# Fitting a minibinder to a heavy-metal-associated domain

The binder covers a patch of strands, with adjoining loops and helical residues, on a heavy-metal-associated domain-containing protein from Flavobacteriaceae. All structures and effects on binding described here come from computer prediction, not laboratory measurement.

Target sequence: MELISENVIPGNHGKIFATNAENKEQLEHIKKLVLEVPGIQHVEIKHETYPREFIVYTTTLVSIIEIEKAVNRTGLNAIPKTTFVL

Starting binder, 68 residues: NDDDDDDDLSDESIRRLFIAIIFALLGLLKNGIMSKKTVIRMLKRLRSMAKDSEIRRYISRKIRRLSQ

Computed backbone of the complex, before any changes:
């Protein structure tokens, strides 16, 4: 059983995810699919760290699980981090 | 003295380590090197050591999906 407040990103917030994507092509594929999730305004890719990271920015409430599912469609994974970004 | 060691392993460094271990386990599963049962057991052990709530919740979601 999951609490709704623990698995969501509020509107007008940023959320950082780690991913096991290793190259630009994989990261761009993730960005494309994550942008298809309703309520996501844009996705910022961080290329300079390992594991690679991306930040999603929301306009409405978005389920973290839907973002994870979008990434899983590439055969890769995303793990949400605790930090919110405004 | 105690002031100098309050982040011998920073929270961010520890979080990165747990994430790296999770990705390694999922890779071993995907490549067929480690069985699903073994990955679940290792994830459960890793969860018991994790202090970060987001990581603990992620591990729980992953175990549930693997158990289906």
């Amino acid at each position: 059983m999951e609490l709704i407040s623990e698995n969501v990103i509020p509107g007008n917030h940023g959320k950082i995810f780690a991913t096991n994507a290793e190259n630009k092509e994989q990261l761009e594929h993730i960005k494309k699919l994550v942008l298809e999730v309703p309520g996501i305004q844009h996705v910022e890719i961080k290329h300079e760290t390992y594991p690679r990271e991306f930040i999603v920015y929301t306009t409405t409430l978005v389920s973290i699980i839907e973002i994870e599912k979008a990434v899983n469609r590439t055969g890769l994974n995303a793990i949400p981090k605790t930090t919110f970004v405004l | 003295n105690d002031d100098d060691d309050d982040d011998d392993l920073s929270d961010e460094s520890i979080r990165r380590l747990f994430i790296a271990i999770i990705f390694a386990l999922l890779g071993l599963l995907k490549n067929g090197i480690m069985s699903k049962k073994t990955v679940i057991r290792m994830l459960k052990r890793l969860r018991s050591m994790a202090k970060d709530s987001e990581i603990r919740r992620y591990i729980s979601r992953k175990i549930r999906r693997l158990s289906q």

Each change is made to the best binder so far, called the template.

## Trial 1

Problem: How do Lys30→Phe and Glu54→Ser together alter the interaction?

Solution: The predicted interaction is diminished. In helix 1, position 30 loses its hydrogen bond to the target's Gly75 backbone. In helix 3, Ser54 gives up a salt bridge with target Lys15 for hydrogen bonds to target Thr82. Either change could be responsible.

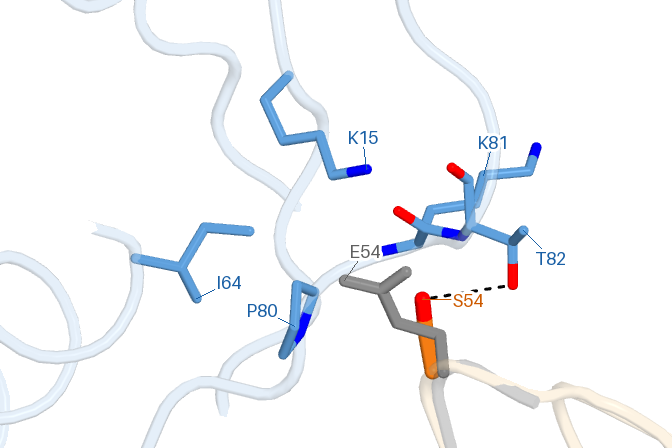
Glu54→Ser, with the old side chain gray, the new one orange, and target residues including Lys15 and Thr82 blue. Dashes in these pictures mark polar contacts in a single prediction; the description keeps to bonds found in a majority of the models.

## Trial 2

Problem: Where does Arg16→Thr stand relative to the template?

Solution: It is predicted to be ahead and is kept. Arg16 in helix 1 has no stable contact, while threonine grazes target Tyr50 and Pro51. Such light contact hardly explains the gain.

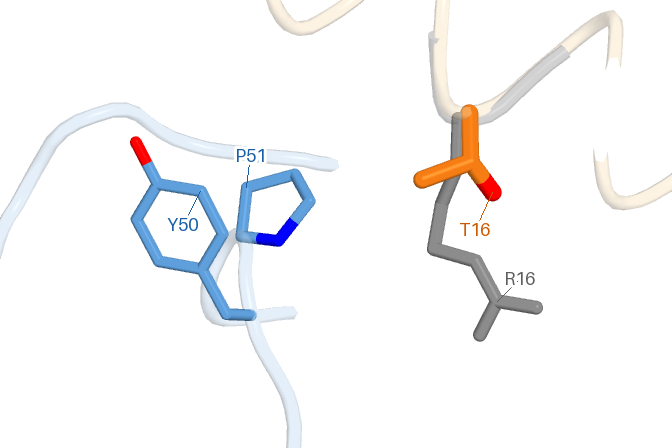
Arg16→Thr beside target Tyr50 and Pro51.

## Trial 3

Problem: Is Phe23→Tyr predicted to give a better binder?

Solution: No, a far worse one. Phe23 in helix 1 nestles against target Ala18, Thr19, Asn20, Pro51, Asn77 and Ile79. Tyrosine hydrogen-bonds to the backbone there but loses packing against Ala18 and Pro51. Burying its hydroxyl may cost more than those bonds repay.

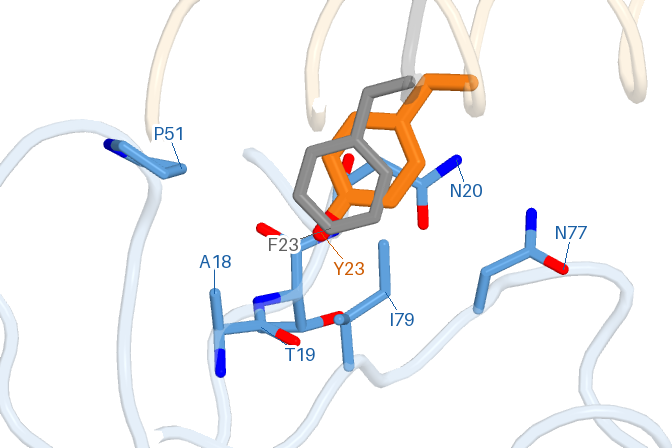
Phe23→Tyr among target Ala18, Thr19, Asn20 and Pro51.

## Trial 4

Problem: What does Arg15→Glu do to the interaction?

Solution: The modelled interaction is enhanced, and Glu15 joins the template. In helix 1, arginine only brushes target Lys81 and Thr82. Glutamate rests against Lys81 and hydrogen-bonds to target Thr82 and Thr83, including their backbone. A carboxylate plausibly suits this loop's hydrogen-bond donors and positive charge.

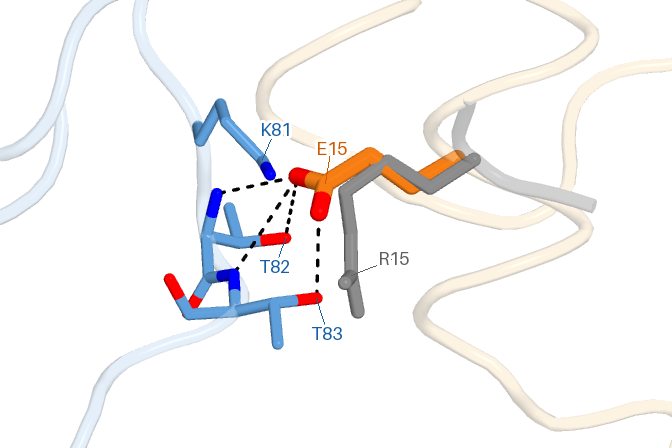
Arg15→Glu beside target Lys81, Thr82 and Thr83.

## Trial 5

Problem: Where does Asp11→Ala place against the template?

Solution: The two are level in predicted binding, and Asp11 stays. Alanine removes a faint contact between helix 1 and target Thr83, which apparently contributes little.

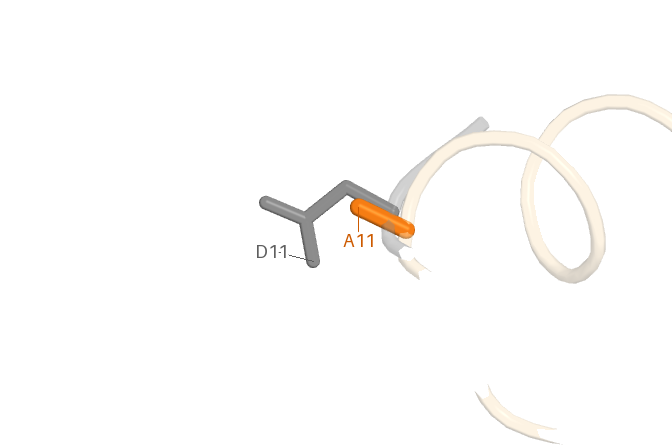
Asp11→Ala, with no target residue near enough to draw.

## Trial 6

Problem: Is Lys30→Val expected to improve binding?

Solution: No, it is predicted comparable, so Lys30 stays. The hydrogen bond to target Gly75 disappears and seems dispensable. This casts suspicion on Glu54→Ser in trial 1, although phenylalanine at binder position 30 may carry its own cost.

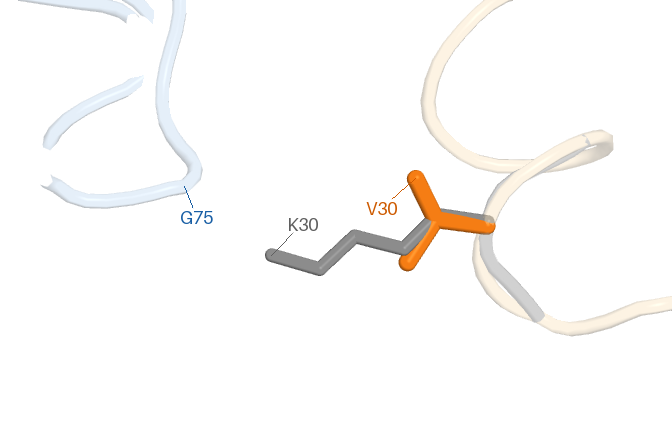
Lys30→Val near target Gly75.

## Trial 7

Problem: How do Leu26→Arg and Arg61→Tyr affect the interaction?

Solution: The computed interaction is greatly diminished. Arg26 in helix 1 still meets target Asn77 and adds a hydrogen bond. Tyr61 in helix 3 loses arginine's packing against target Ile65 and salt bridge with target Glu68. Binder Glu54 also parts from target Lys15. The lost charge pairs may matter, but neither change is isolated.

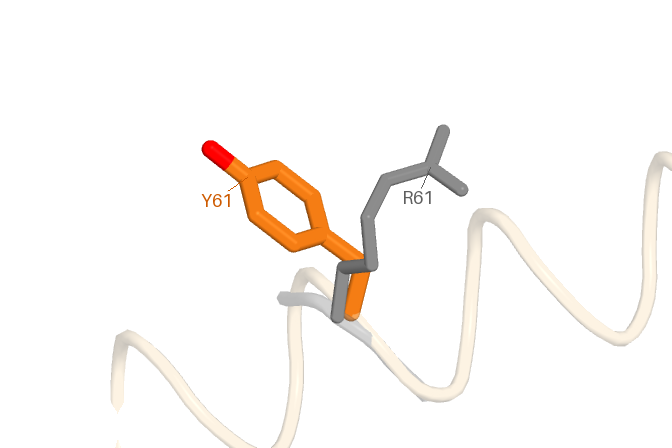
Arg61→Tyr, with the old binder overlaid on the new pose and no target residue near enough to draw.

## Trial 8

Problem: Where does a variant with Ala24→Gly and Asp52→Asn stand?

Solution: Prediction puts it ahead, and both changes are kept. Position 24 in helix 1 makes no lasting contact either way, and loop residue 52 retains its hydrogen bond to target Thr82. Binder Asp11 and Glu15 now lean on target Phe84, which may help, though neither change can be credited alone.

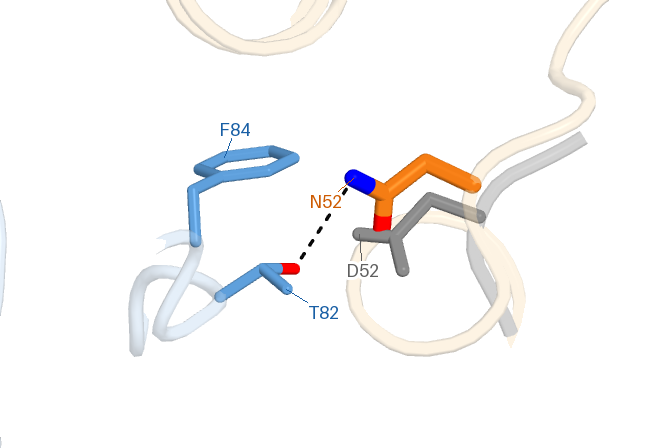
Asp52→Asn near target Thr82 and Phe84.

## Trial 9

Problem: How does Glu54→Lys alter the interaction?

Solution: It is predicted to weaken. The salt bridge with target Lys15 gives way to neighbouring positive charges, and helix 1 loses contact with target Phe84. A new hydrogen bond to the target's Ser5 backbone apparently cannot compensate. Together with trial 1, this suggests a preference for an acid here.

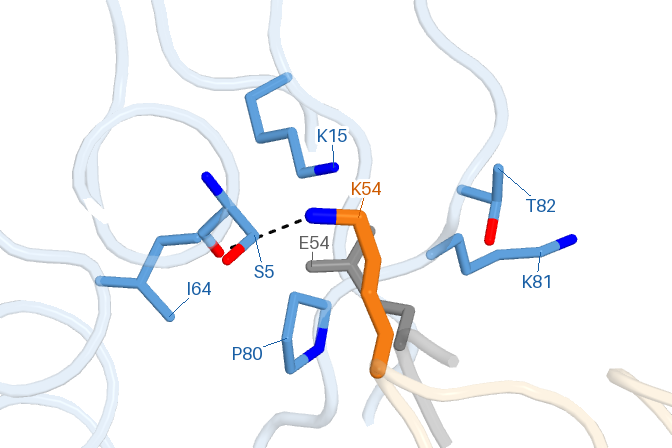
Glu54→Lys near target Ser5, Lys15 and Thr82.

## Trial 10

Problem: What effect does Ile22→Ala have on the interaction?

Solution: The modelled interaction is diminished. Isoleucine in helix 1 presses against target Ile79, which alanine scarcely reaches, and contacts with target Phe84 also go. Hydrophobic bulk probably helps fill this space.

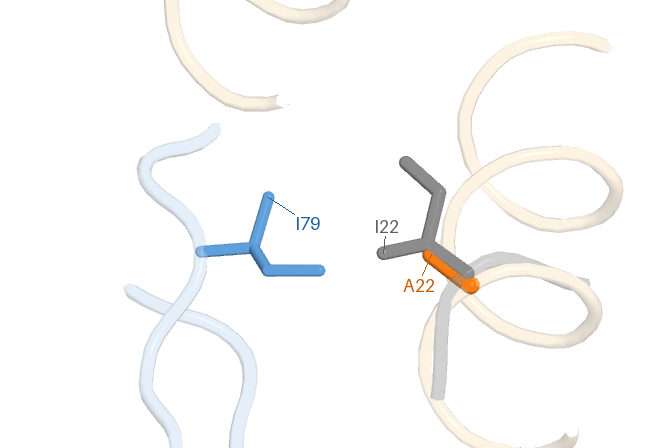
Ile22→Ala opposite target Ile79.

## Trial 11

Problem: Where does Phe23→Arg stand relative to the template?

Solution: It is predicted to fall far behind. The variant cannot be placed reliably on the target, so its contacts are unknown. A flexible, charged side chain is presumably a poor substitute for a snug nonpolar ring.

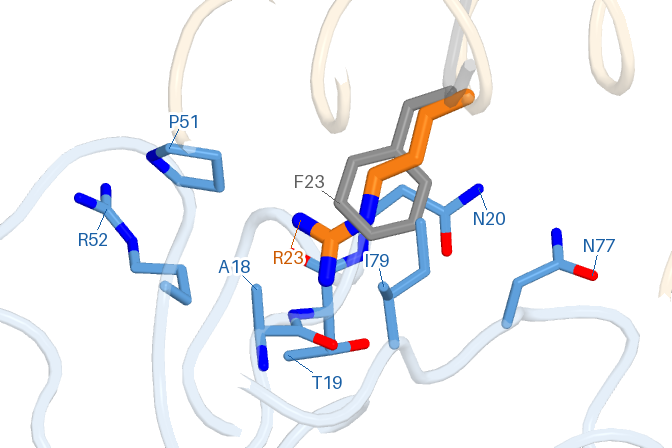
Phe23→Arg overlaid on the earlier design's pose, near target Ala18, Pro51, Arg52 and Ile79.

## Trial 12

Problem: Are Leu26→Met and Lys62→Ser together predicted to improve binding?

Solution: No, the prediction is comparable, and neither is kept. Methionine lies against target Asn77 as leucine does, while Ser62 in helix 3 loses only glancing contacts with target Asn72 and Asn77.

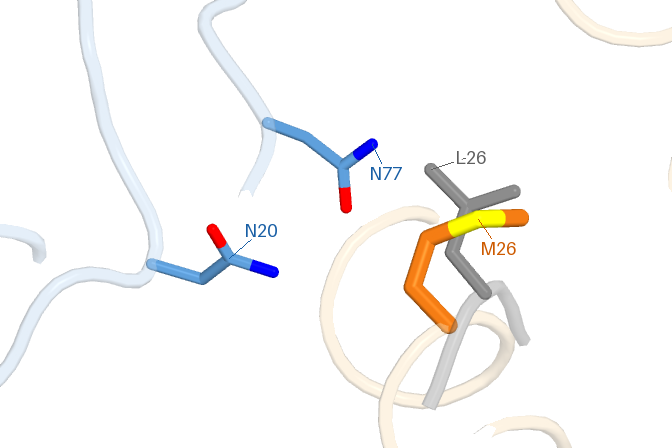
Leu26→Met beside target Asn20 and Asn77.

## Trial 13

Problem: How does Phe23→Trp alter the interaction?

Solution: The predicted interaction is sharply diminished. Tryptophan retains most of phenylalanine's neighbours, but both it and binder Leu26 lose target Asn77, and binder Ile19 leaves target Lys81. With tyrosine and arginine also faring badly, the site seems intolerant of extra size or polarity.

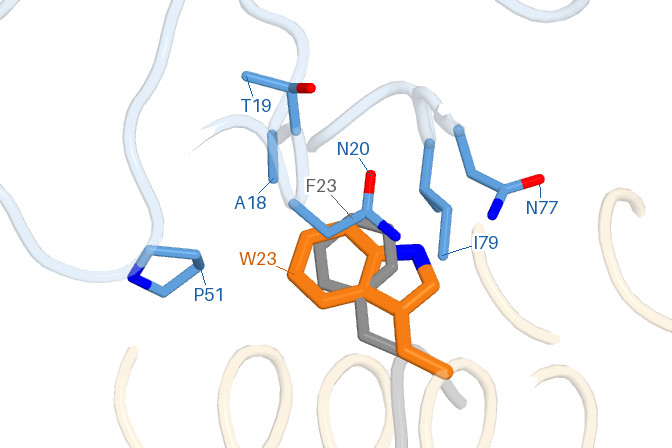
Phe23→Trp among target Ala18, Pro51, Asn77 and Ile79.

## Trial 14

Problem: How does Arg61→Gln compare with the template?

Solution: It trails in computed binding. Shorter, neutral glutamine only skims target Ile65 and Glu68, and contacts with target Phe84 vanish. New salt bridges, from binder Arg57 to target Glu68 and binder Glu12 to target Lys81, do not make up the difference. Arginine's reach and charge probably matter here, consistent with trial 7.

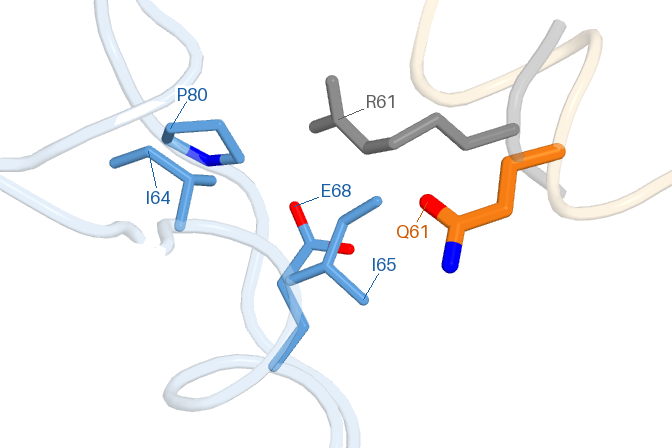
Arg61→Gln near target Ile65 and Glu68.

## Trial 15

Problem: Is the variant with Glu15→Ser and Lys62→Ile predicted to be the better binder?

Solution: No, it is predicted far worse. Ser15 loses glutamate's hydrogen bonds to target Thr82 and its packing against target Lys81, Thr82 and Phe84. Ile62 sheds only the light contacts that seem expendable in trial 12. Losing Glu15 is thus the likelier cause, though neither change is tested alone.

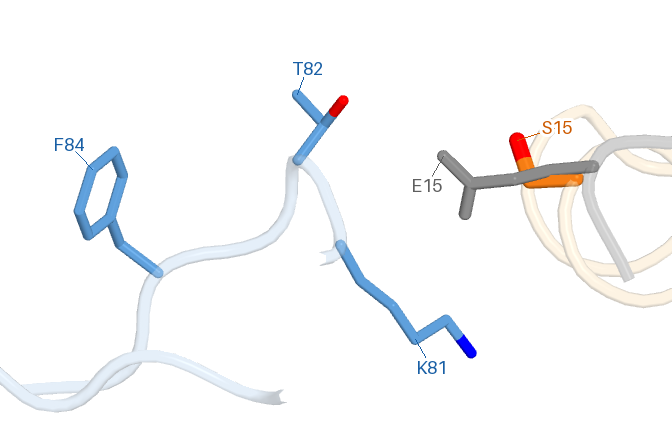
Glu15→Ser beside target Lys81, Thr82 and Phe84.

## Trial 16

Problem: What does Arg57→Tyr do to the interaction?

Solution: It leaves the predicted interaction essentially unaltered, and Arg57 stays. Either side chain reaches from helix 3 to rest on target Ser5, suggesting a tolerant position.

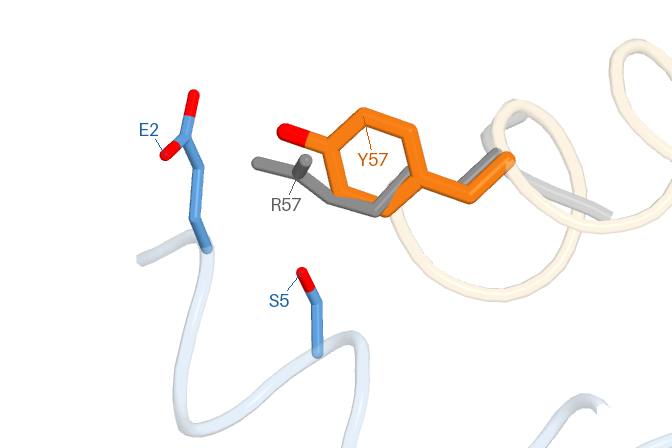
Arg57→Tyr near target Glu2 and Ser5.

## What this target wants

The best design carries Arg15→Glu, Arg16→Thr, Ala24→Gly and Asp52→Asn. It is predicted to bind far better than the starting binder, with a confidently modelled interface.

Final sequence: NDDDDDDDLSDESIETLFIAIIFGLLGLLKNGIMSKKTVIRMLKRLRSMAKNSEIRRYISRKIRRLSQ

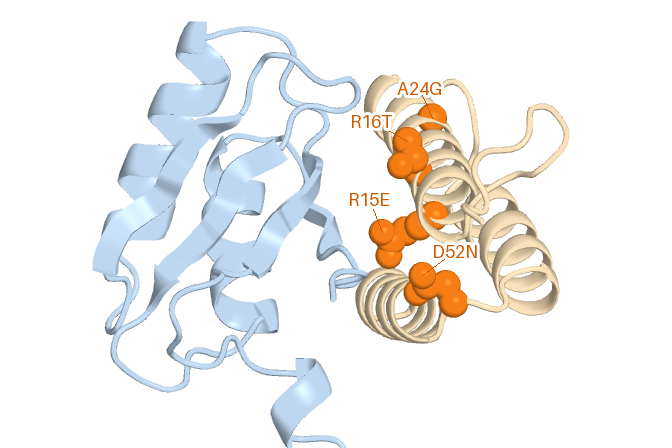
The final complex, with the target pale blue, the binder pale orange and side chains that differ from the start as orange spheres.

The predictions favor a nonpolar centre on binder helix 1, with Phe23 between the target's strands and Pro51, and a bulky Ile22 against target Ile79. Binder Ile19 and Tyr58 also cover that isoleucine but are untested.

Around this centre, they favor long side chains with matching polar partners: binder Glu15 at the target's Lys81–Phe84 loop, binder Glu54 opposite target Lys15, and binder Arg61 opposite target Glu68. Threonine is preferred to arginine at binder position 16, and Gly24 and Asn52 are supported only as a pair. Binder positions 11, 26, 30, 57 and 62 tolerate some variation.

The predictions argue against enlarging or adding polarity to the binder's Phe23, trimming its Ile22, or giving up the charged side chains at its positions 15, 54 and 61.